The target was a putative transcriptional regulator of the HxlR family, from Actinomycetes, and the sequence used may represent one domain of the protein.

Target sequence: MTSTDSPSCAAQTPDPNADVVDPTLEADVFARGCNSRAALQNATGRWGALALAALNEGPYRFSALRRRVDGVSERMLSQTLQTLERDGLVHREVLETIPPKVEYSLTELGADVAAKITALIELLESQVPKIVASQASYDARNQLNLSES

Starting design, a 74-residue minibinder: PPPLTPEERQLDPDDPPEQRRLGLANRIARVERILARIRAEGGDPEHYRLLERKLERLRRLYRREVAAARRRAQ

Folding the sequences together gives this model.
């Protein structure tokens, strides 16, 4: 018995003829229910990517990390770090409880992920003139298209 | 006194001085890699110059941290 569709991750309806497989371990970022897609979304989200890239520079206390990631709110950064901790990418250590002092660092897996994100950032930063030129060309074409409507 | 550079504003006074130095060293290395890529590809000279100025600001901060650490050790 063969399925006409590829299996997807844990959110799929099981194929009753398939051998039992632990669907939480299936990995396909193009399938909506897969854990690898969720982890990718968390690591490459607006604040997740920046938090991981900053932590690739070394450990940070919360306020220092918030200053490093310009524009993030306390709520958004706290939520982002909690999500990354849950995915096993970030380690959170309580240094003191009164006053509370918490330090964030990368796990071994988190360091591997952050290295890839840092490489992407470095590529983009090296290509800023090309990106700007493309934006200007696109904007000029779209303004002309609007005037022709 | 002159206004803080963007790099100065991101320092955390509560961090240990050694951690500040390590963070600055890693940021310096990243900008150096970006500059090396631009040189290899024959990139825009103005873009290159802007990144060189950022690198010099980071190196100045790093030298300040090293000097401060040496004074504390004496």
């Amino acid at each position: 018995m063969t399925s006409t569709d590829s299996p997807s991750c844990a959110a799929q309806t099981p194929d009753p003829n398939a051998d039992v497989v632990d669907p939480t371990l299936e990995a396909d970022v193009f399938a909506r229910g897969c854990n690898s897609r969720a982890a990718l979304q968390n690591a490459t989200g607006r604040w997740g990517a920046l938090a991981l890239a900053a932590l690739n520079e070394g450990p940070y206390r919360f306020s220092a990390l918030r200053r490093r990631v310009d524009g993030v709110s306390e709520r958004m950064l706290s939520q982002t770090l909690q999500t990354l901790e849950r995915d096993g990418l970030v380690h959170r250590e309580v240094l003191e409880t009164i006053p509370p002092k918490v330090e964030y660092s990368l796990t071994e897996l988190g360091a591997d992920v952050a290295a890839k994100i840092t490489a992407l950032i470095e590529l983009l930063e090296s290509q800023v003139p090309k990106i700007v030129a493309s934006q200007a060309s696109y904007d000029a074409r779209n303004q002309l298209n609007l005037s022709e409507s | 006194p002159p206004p803080l550079t963007p790099e100065e504003r991101q320092l955390d006074p509560d961090d240990p001085p050694e951690q500040r130095r390590l963070g600055l060293a890693n940021r310096i290395a990243r900008v150096e890699r970006i500059l090396a890529r631009i040189r290899a590809e024959g990139g825009d000279p103005e873009h290159y110059r802007l990144l060189e100025r950022k690198l010099e600001r980071l190196r100045r901060l790093y030298r300040r941290e090293v000097a401060a650490a040496r004074r504390r050790a004496q």

The target site had two parts. One ran from Glu57 through a loop into a helix bearing Arg67 and Arg68, and faced the binder's N-terminal loop and first helix. The other, from Glu122 to Pro129, met the remainder of that helix and the start of the second. All structures and binding effects described here were computed, and no binder was made or tested. Each mutant was compared with the parent, the best design up to that point.

The first mutant carried tryptophan in place of Gln19, a first-helix residue that only grazed target Pro59 and Glu103. The replacement was predicted to be strongly beneficial, and the mutant became the parent. Trp19 lay against target Pro59, Tyr60 and Glu103, while binder Asp12 gained a hydrogen bond to target Ser63. The broad indole ring probably covered a surface that glutamine had left exposed.

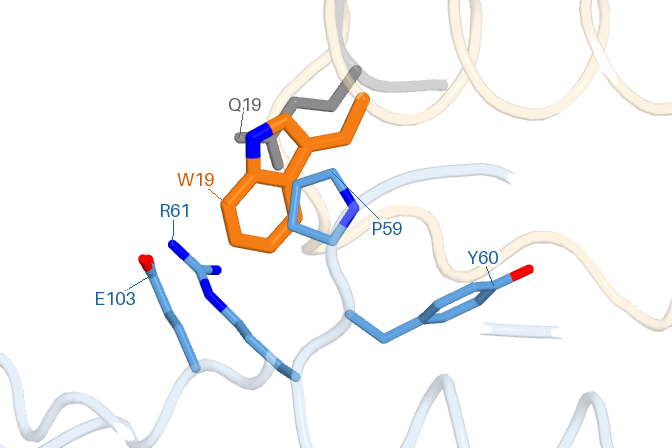
Tryptophan (orange) in place of Gln19 (gray), with target Pro59, Tyr60, Arg61 and Glu103 in blue. In every panel, a dashed line is a polar contact in that particular model; the text counts only contacts that most of the models share.

Tyrosine was tried in place of Gln10, a loop residue that hydrogen-bonded to target Arg68 and rested against it. This mutant was far inferior by the score. The ring contacted target Arg67 and Arg68 without the hydrogen bond, and binder Pro16 lost touch with target Arg61, suggesting that the added bulk had shifted the loop.

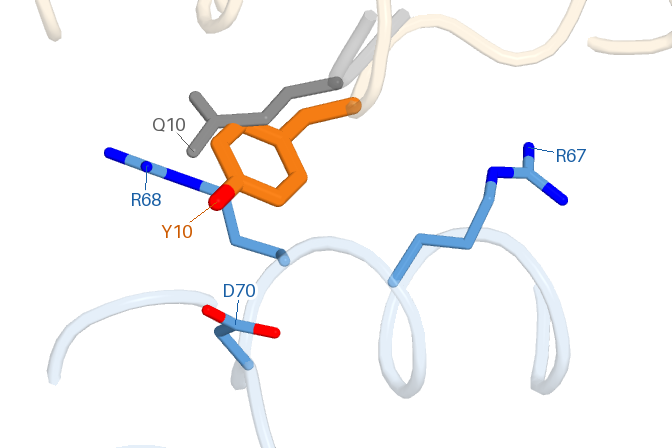
Tyrosine in place of Gln10, with target Arg67, Arg68 and Asp70.

Leu22, in the first helix, lightly touched target Glu57, Gly58 and Pro59. Phenylalanine in its place was predicted to be strongly deleterious. The ring did settle against Glu57 and Gly58, so the new contacts offered no clear explanation.

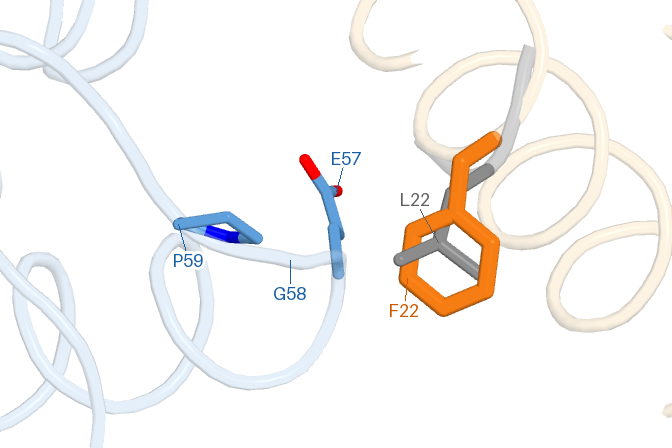
Phenylalanine in place of Leu22, with target Glu57, Gly58 and Pro59.

Serine was introduced in place of loop residue Asp12, which hydrogen-bonded to target Ser63 and lay against Ala64. The mutant was markedly inferior by the score and could not be positioned reliably on the target. Serine may have lacked the reach or negative charge suited to this arginine-rich helix.

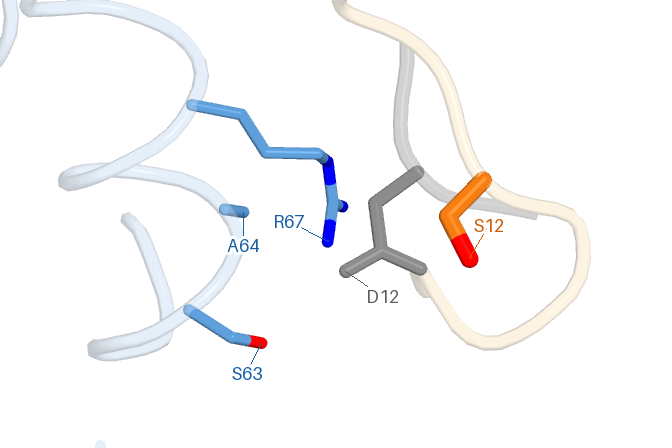
Serine in place of Asp12, with target Ser63, Ala64 and Arg67.

Another mutant had histidine in place of Arg27, which extended from the first helix along target Glu57 and Arg68, close to the latter's positive charge. A strongly deleterious effect was predicted, and the binding mode became uncertain. Any relief of repulsion was perhaps outweighed by losing a long, cationic side chain beside Glu57.

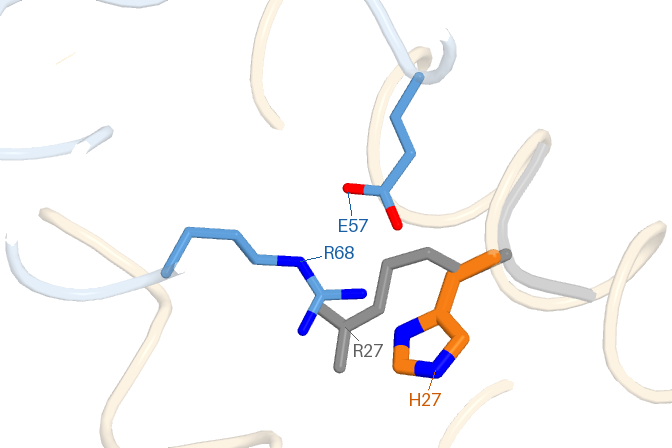
Histidine in place of Arg27, with target Glu57 and Arg68.

Glutamine was then tested in place of Leu22, at the margin of target residues 57 to 59. By the score it was far inferior, with no dependable docked arrangement. Since both an aromatic and a polar substitute fared poorly, leucine's particular shape and hydrophobicity may have mattered more than its sparse contacts implied.

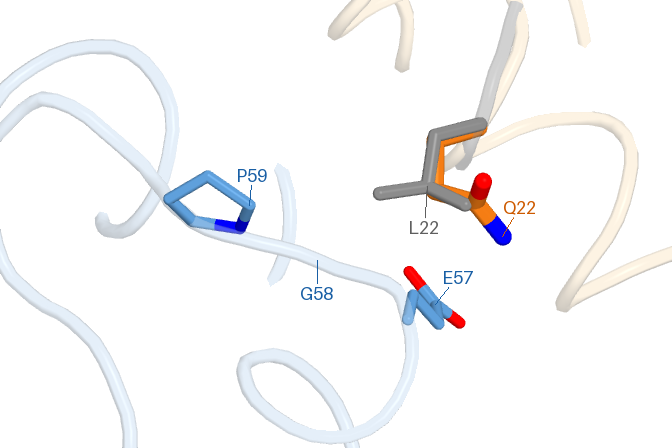
Glutamine in place of Leu22, overlaid on the parent's pose, with target Glu57, Gly58 and Pro59.

Loop residue Asp15 made only glancing contact with target Arg61 and Ala64. Isoleucine in place of it was predicted to be highly deleterious, leaving the binder's position unresolved. Such slight contacts did not explain this, although aspartate may have helped to shape the loop.

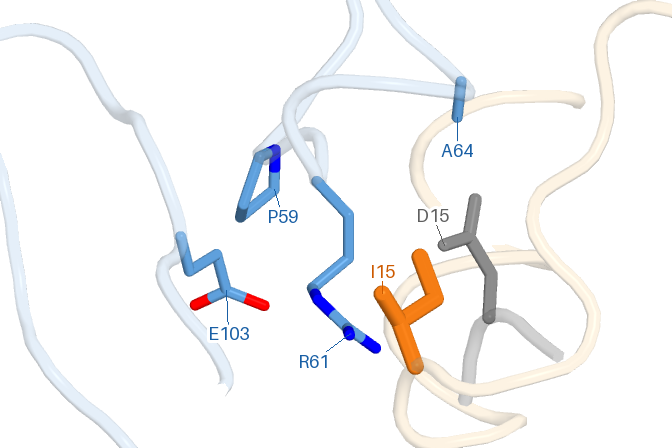
Isoleucine in place of Asp15, with target Pro59, Arg61, Ala64 and Glu103.

Glycine was put in place of Arg30, a first-helix residue that formed a salt bridge with target Glu57, touched Glu122 and lay near Arg68. The mutant proved far inferior by the score, and no reliable complex emerged. Glycine removed a positive charge between acidic residues and probably also destabilized the helix.

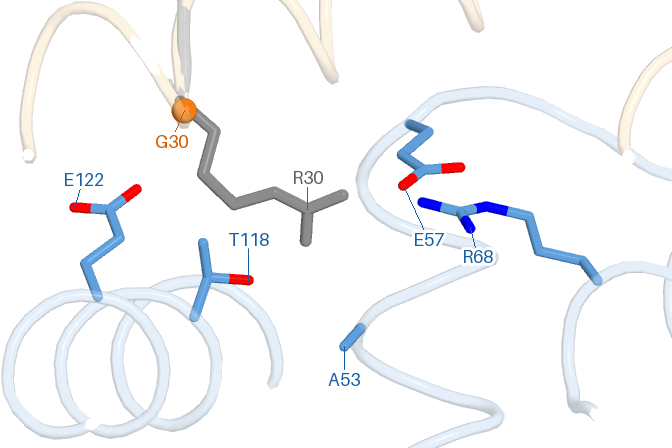
Glycine in place of Arg30, overlaid on the parent's pose, with target Glu57, Arg68, Thr118 and Glu122.

One turn further along, Arg33 lay against target Glu122 and formed a salt bridge with it. Lysine in place of Arg33 was predicted to be strongly deleterious, and the docking was uncertain. Charge alone seemed insufficient, perhaps because arginine's longer reach and flat guanidinium group suited the carboxylate better.

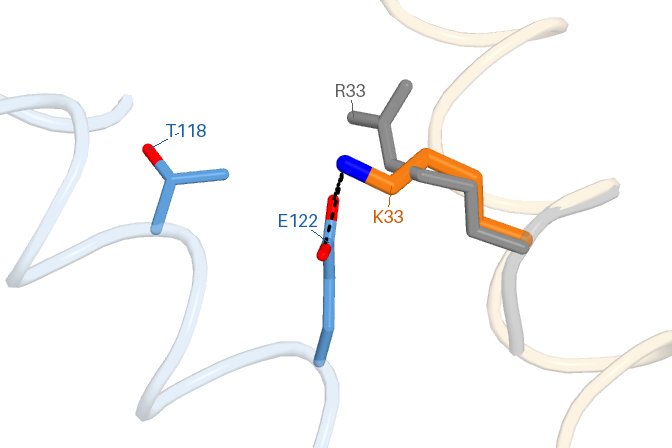
Lysine in place of Arg33, with target Thr118 and Glu122.

One mutant combined phenylalanine in place of Arg9, glutamine in place of Leu22, lysine in place of Glu41 and phenylalanine in place of His47. Arg9 and Leu22 had brushed the target, and Glu41 had hydrogen-bonded to target Gln127. His47, in the second helix, had hydrogen-bonded to the backbone of target Glu125 and contacted Ser126, Val128 and Pro129. The combination was far inferior by the score and lacked a credible pose. Gln22, already unfavorable alone, could have sufficed, so the other replacements could not be judged.

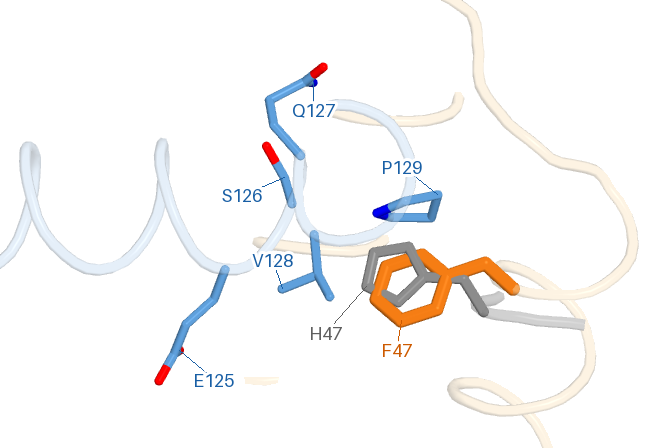
Phenylalanine in place of His47, with target residues Glu125 to Pro129.

Ile34, in the first helix, sat against target Glu122, Glu125 and Ser126. With lysine in its place, the predicted effect was severely deleterious, and the binder had no well-defined position. Despite the neighboring glutamates, this spot appeared to call for compact, nonpolar packing.

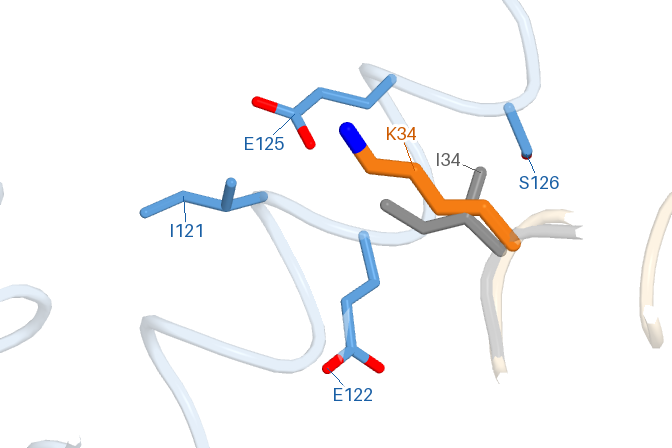
Lysine in place of Ile34, overlaid on the parent's pose, with target Ile121, Glu122, Glu125 and Ser126.

Tyrosine was examined in place of His47, the ring that met the end of the target helix around Val128 and Pro129. The score rated it far inferior, and the complex was not modelled with confidence. The longer, hydroxyl-tipped ring may have been difficult to accommodate.

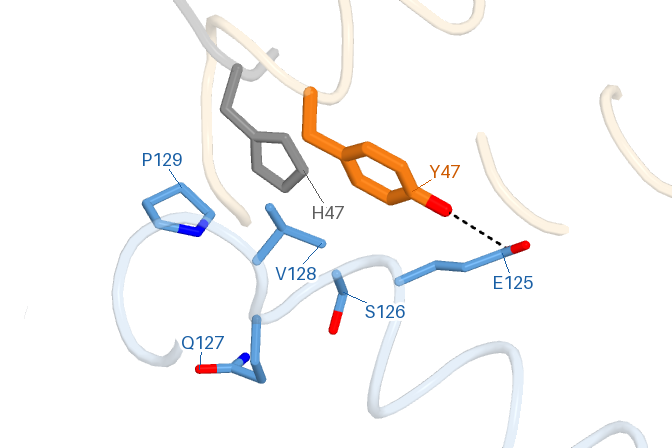
Tyrosine in place of His47, with target residues Glu125 to Pro129.

Aspartate was introduced in place of Pro16, a loop residue resting on target Arg61. The replacement was predicted to be strongly deleterious, with no trustworthy pose. Proline's rigidity was possibly worth more than an opposite charge near the arginine.

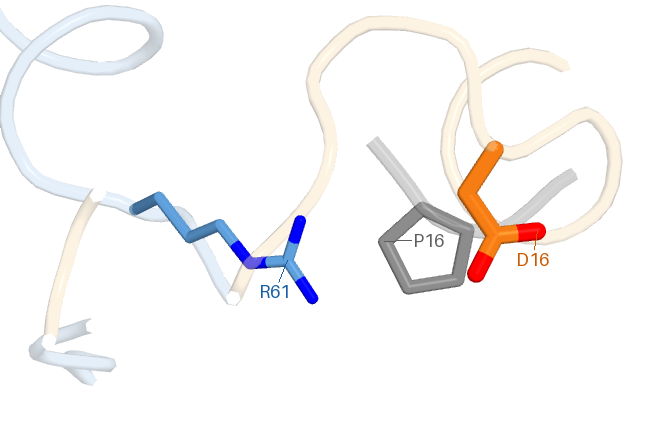
Aspartate in place of Pro16, overlaid on the parent's pose, with target Arg61.

The next mutant had leucine in place of Gln10, glutamate in place of both Asp12 and Leu22, and methionine in place of Arg33. The original residues had engaged target Arg68, Ser63 and Ala64, the Glu57 region (faintly) and Glu122, respectively. It was far inferior by the score and could not be docked convincingly. Several polar interactions were disturbed at once, and no single cause could be assigned.

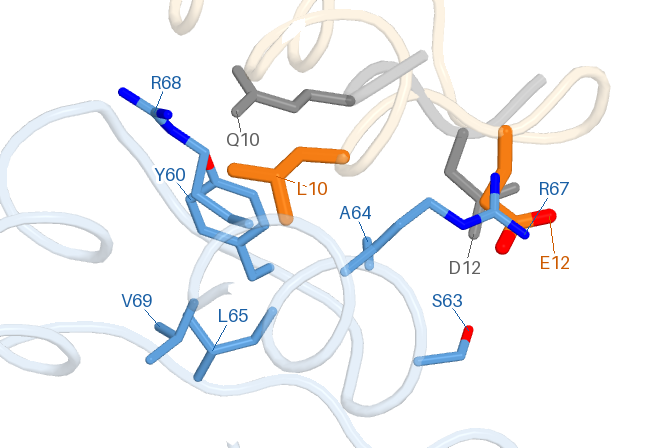
Glutamate in place of Asp12 and leucine in place of Gln10, overlaid on the parent's pose, with target Ser63, Ala64, Arg67 and Arg68.

Gly23, in the first helix, scarcely reached target Glu57. Lysine in place of Gly23 was predicted to be beneficial, and this mutant became the parent. Lys23 ran along target Glu57, Gly58 and Tyr60 and hydrogen-bonded to the Pro59 backbone. Binder Arg27 gained a salt bridge to target Glu57 and a hydrogen bond to Tyr60, while binder Arg30 switched its salt bridge from Glu57 to Glu125. The Asp12 bond to target Ser63 and the Pro16 contact with target Arg61 were lost. Lysine probably filled a vacant space and stabilized the helix as well.

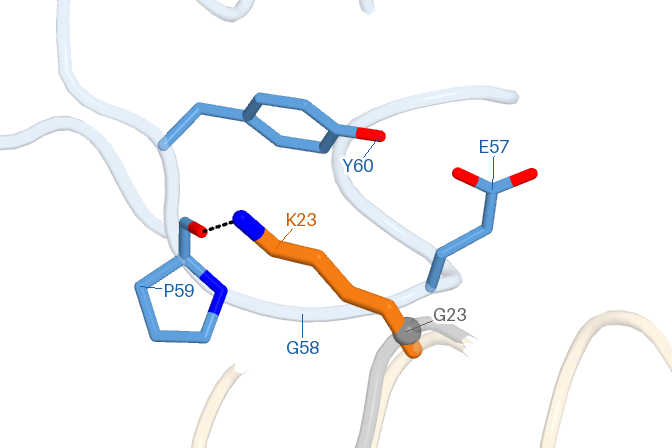
Lysine in place of Gly23, with target Glu57, Gly58, Pro59 and Tyr60.

Valine in place of Leu22 was combined with glutamine in place of Asn26 and methionine in place of both Arg27 and Glu41. Leu22 had been peripheral, Asn26 had hydrogen-bonded to the target's Glu57 backbone, Arg27 had bonded to Glu57 and Tyr60, and Glu41 to Gln127. Together they were predicted to be strongly deleterious. The new residues still touched the target, but all those polar bonds disappeared, as did the contact of binder Trp19 with target Tyr60. These losses plausibly explained the result, though their shares could not be separated.

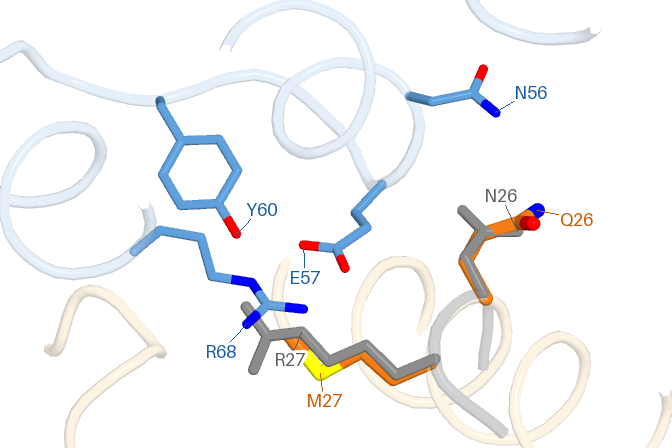
Methionine in place of Arg27 and glutamine in place of Asn26, with target Asn56, Glu57, Tyr60 and Arg68.

Valine was tested in place of Ile34, against target Glu122, Glu125 and Ser126. The change was predicted to be neutral, and the parent was retained. Valine kept the same partners and binder Arg30 gained contact with target Thr118, suggesting that either branched, nonpolar residue could serve.

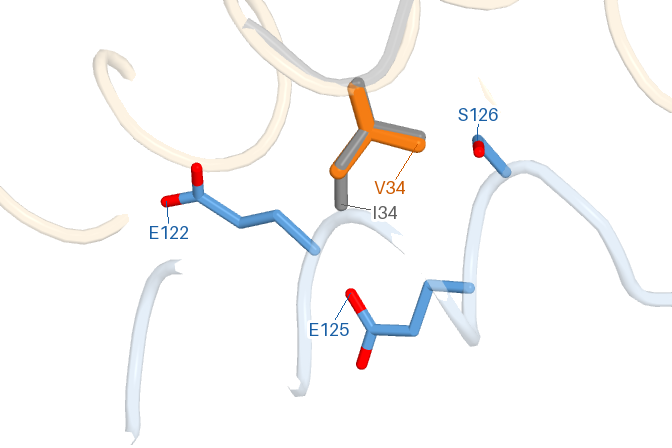
Valine in place of Ile34, with target Glu122, Glu125 and Ser126.

With tyrosine in place of Arg33, the salt-bridge partner of target Glu122, the mutant was far inferior by the score. The ring touched Glu122 but could not supply the ion pair. Binder Arg30 returned from target Glu125 to Glu57, and binder Arg37 exchanged contact with target Leu123 for a hydrogen bond to Ser126. Together with the lysine result, this suggested a need for both arginine's charge and its geometry.

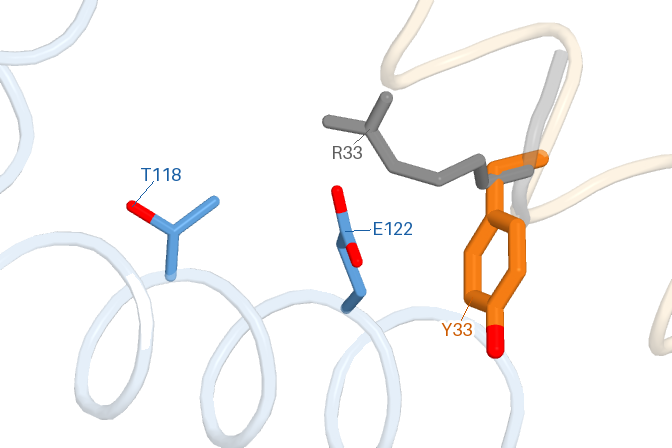
Tyrosine in place of Arg33, with target Thr118 and Glu122.

A further mutant carried tyrosine in place of Glu8, glutamate in place of Gln10, lysine in place of Arg30 and phenylalanine in place of His47. Glu8 had no steady partner, Gln10 lay against target Arg68, Arg30 engaged Glu122 and Glu125 while near Arg68, and His47 bonded to the Glu125 backbone. The mutant was superior by the score and became the parent. Tyr8 had no steady partner either, and Glu10 only skimmed Arg68. Lys30 kept both glutamate contacts without the close approach to Arg68, while Phe47 gave up the hydrogen bond but still covered target Ser126, Val128 and Pro129. Binder Arg9 gained a hydrogen bond to the target's Arg67 backbone, though it now lay near Arg68, and binder Asp14 gained one to Ser63. Altered electrostatics around Arg68 may have helped, but no replacement could be credited individually.

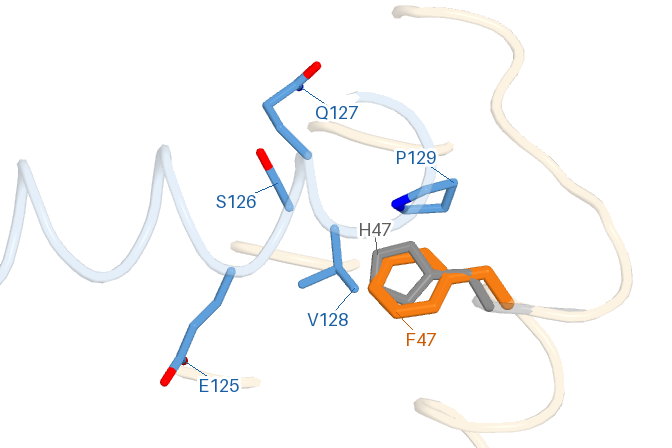
Phenylalanine in place of His47, with target residues Glu125 to Pro129.

This mutant was the best overall, far superior to the starting design by the score and with a confidently predicted interface. It carried forward Tyr8, Glu10, Trp19, Lys23, Lys30 and Phe47.

Final design: PPPLTPEYRELDPDDPPEWRRLKLANRIAKVERILARIRAEGGDPEFYRLLERKLERLRRLYRREVAAARRRAQ

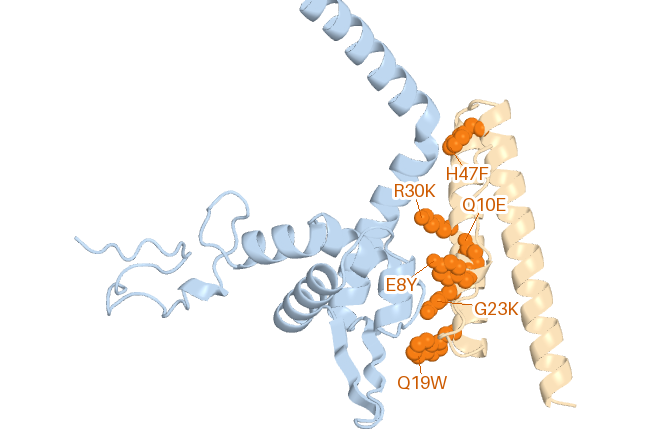
The final complex, with the target in pale blue, the binder in pale orange and side chains differing from the start as orange spheres.

The predictions favored a binder that covered the target's Pro59 and Tyr60 loop with tryptophan at position 19 and lysine at 23, and surrounded target Glu57 with Asn26 and Arg27. Facing target Glu122 and Glu125, they favored a positive residue at 30, arginine specifically at 33, and isoleucine or valine at 34. Histidine or, in combination, phenylalanine suited position 47 beside target Val128 and Pro129, while binder Glu41 supplied a hydrogen bond to target Gln127. Binder Asp12 and Asp14 complemented target Ser63 and Arg67. The predictions disfavored tyrosine at 10, 33 or 47, glycine at 30 and lysine at 34, as well as every tested departure from Asp12, Asp15, Pro16, Leu22 and Arg27, even where the original residue made little contact with the target.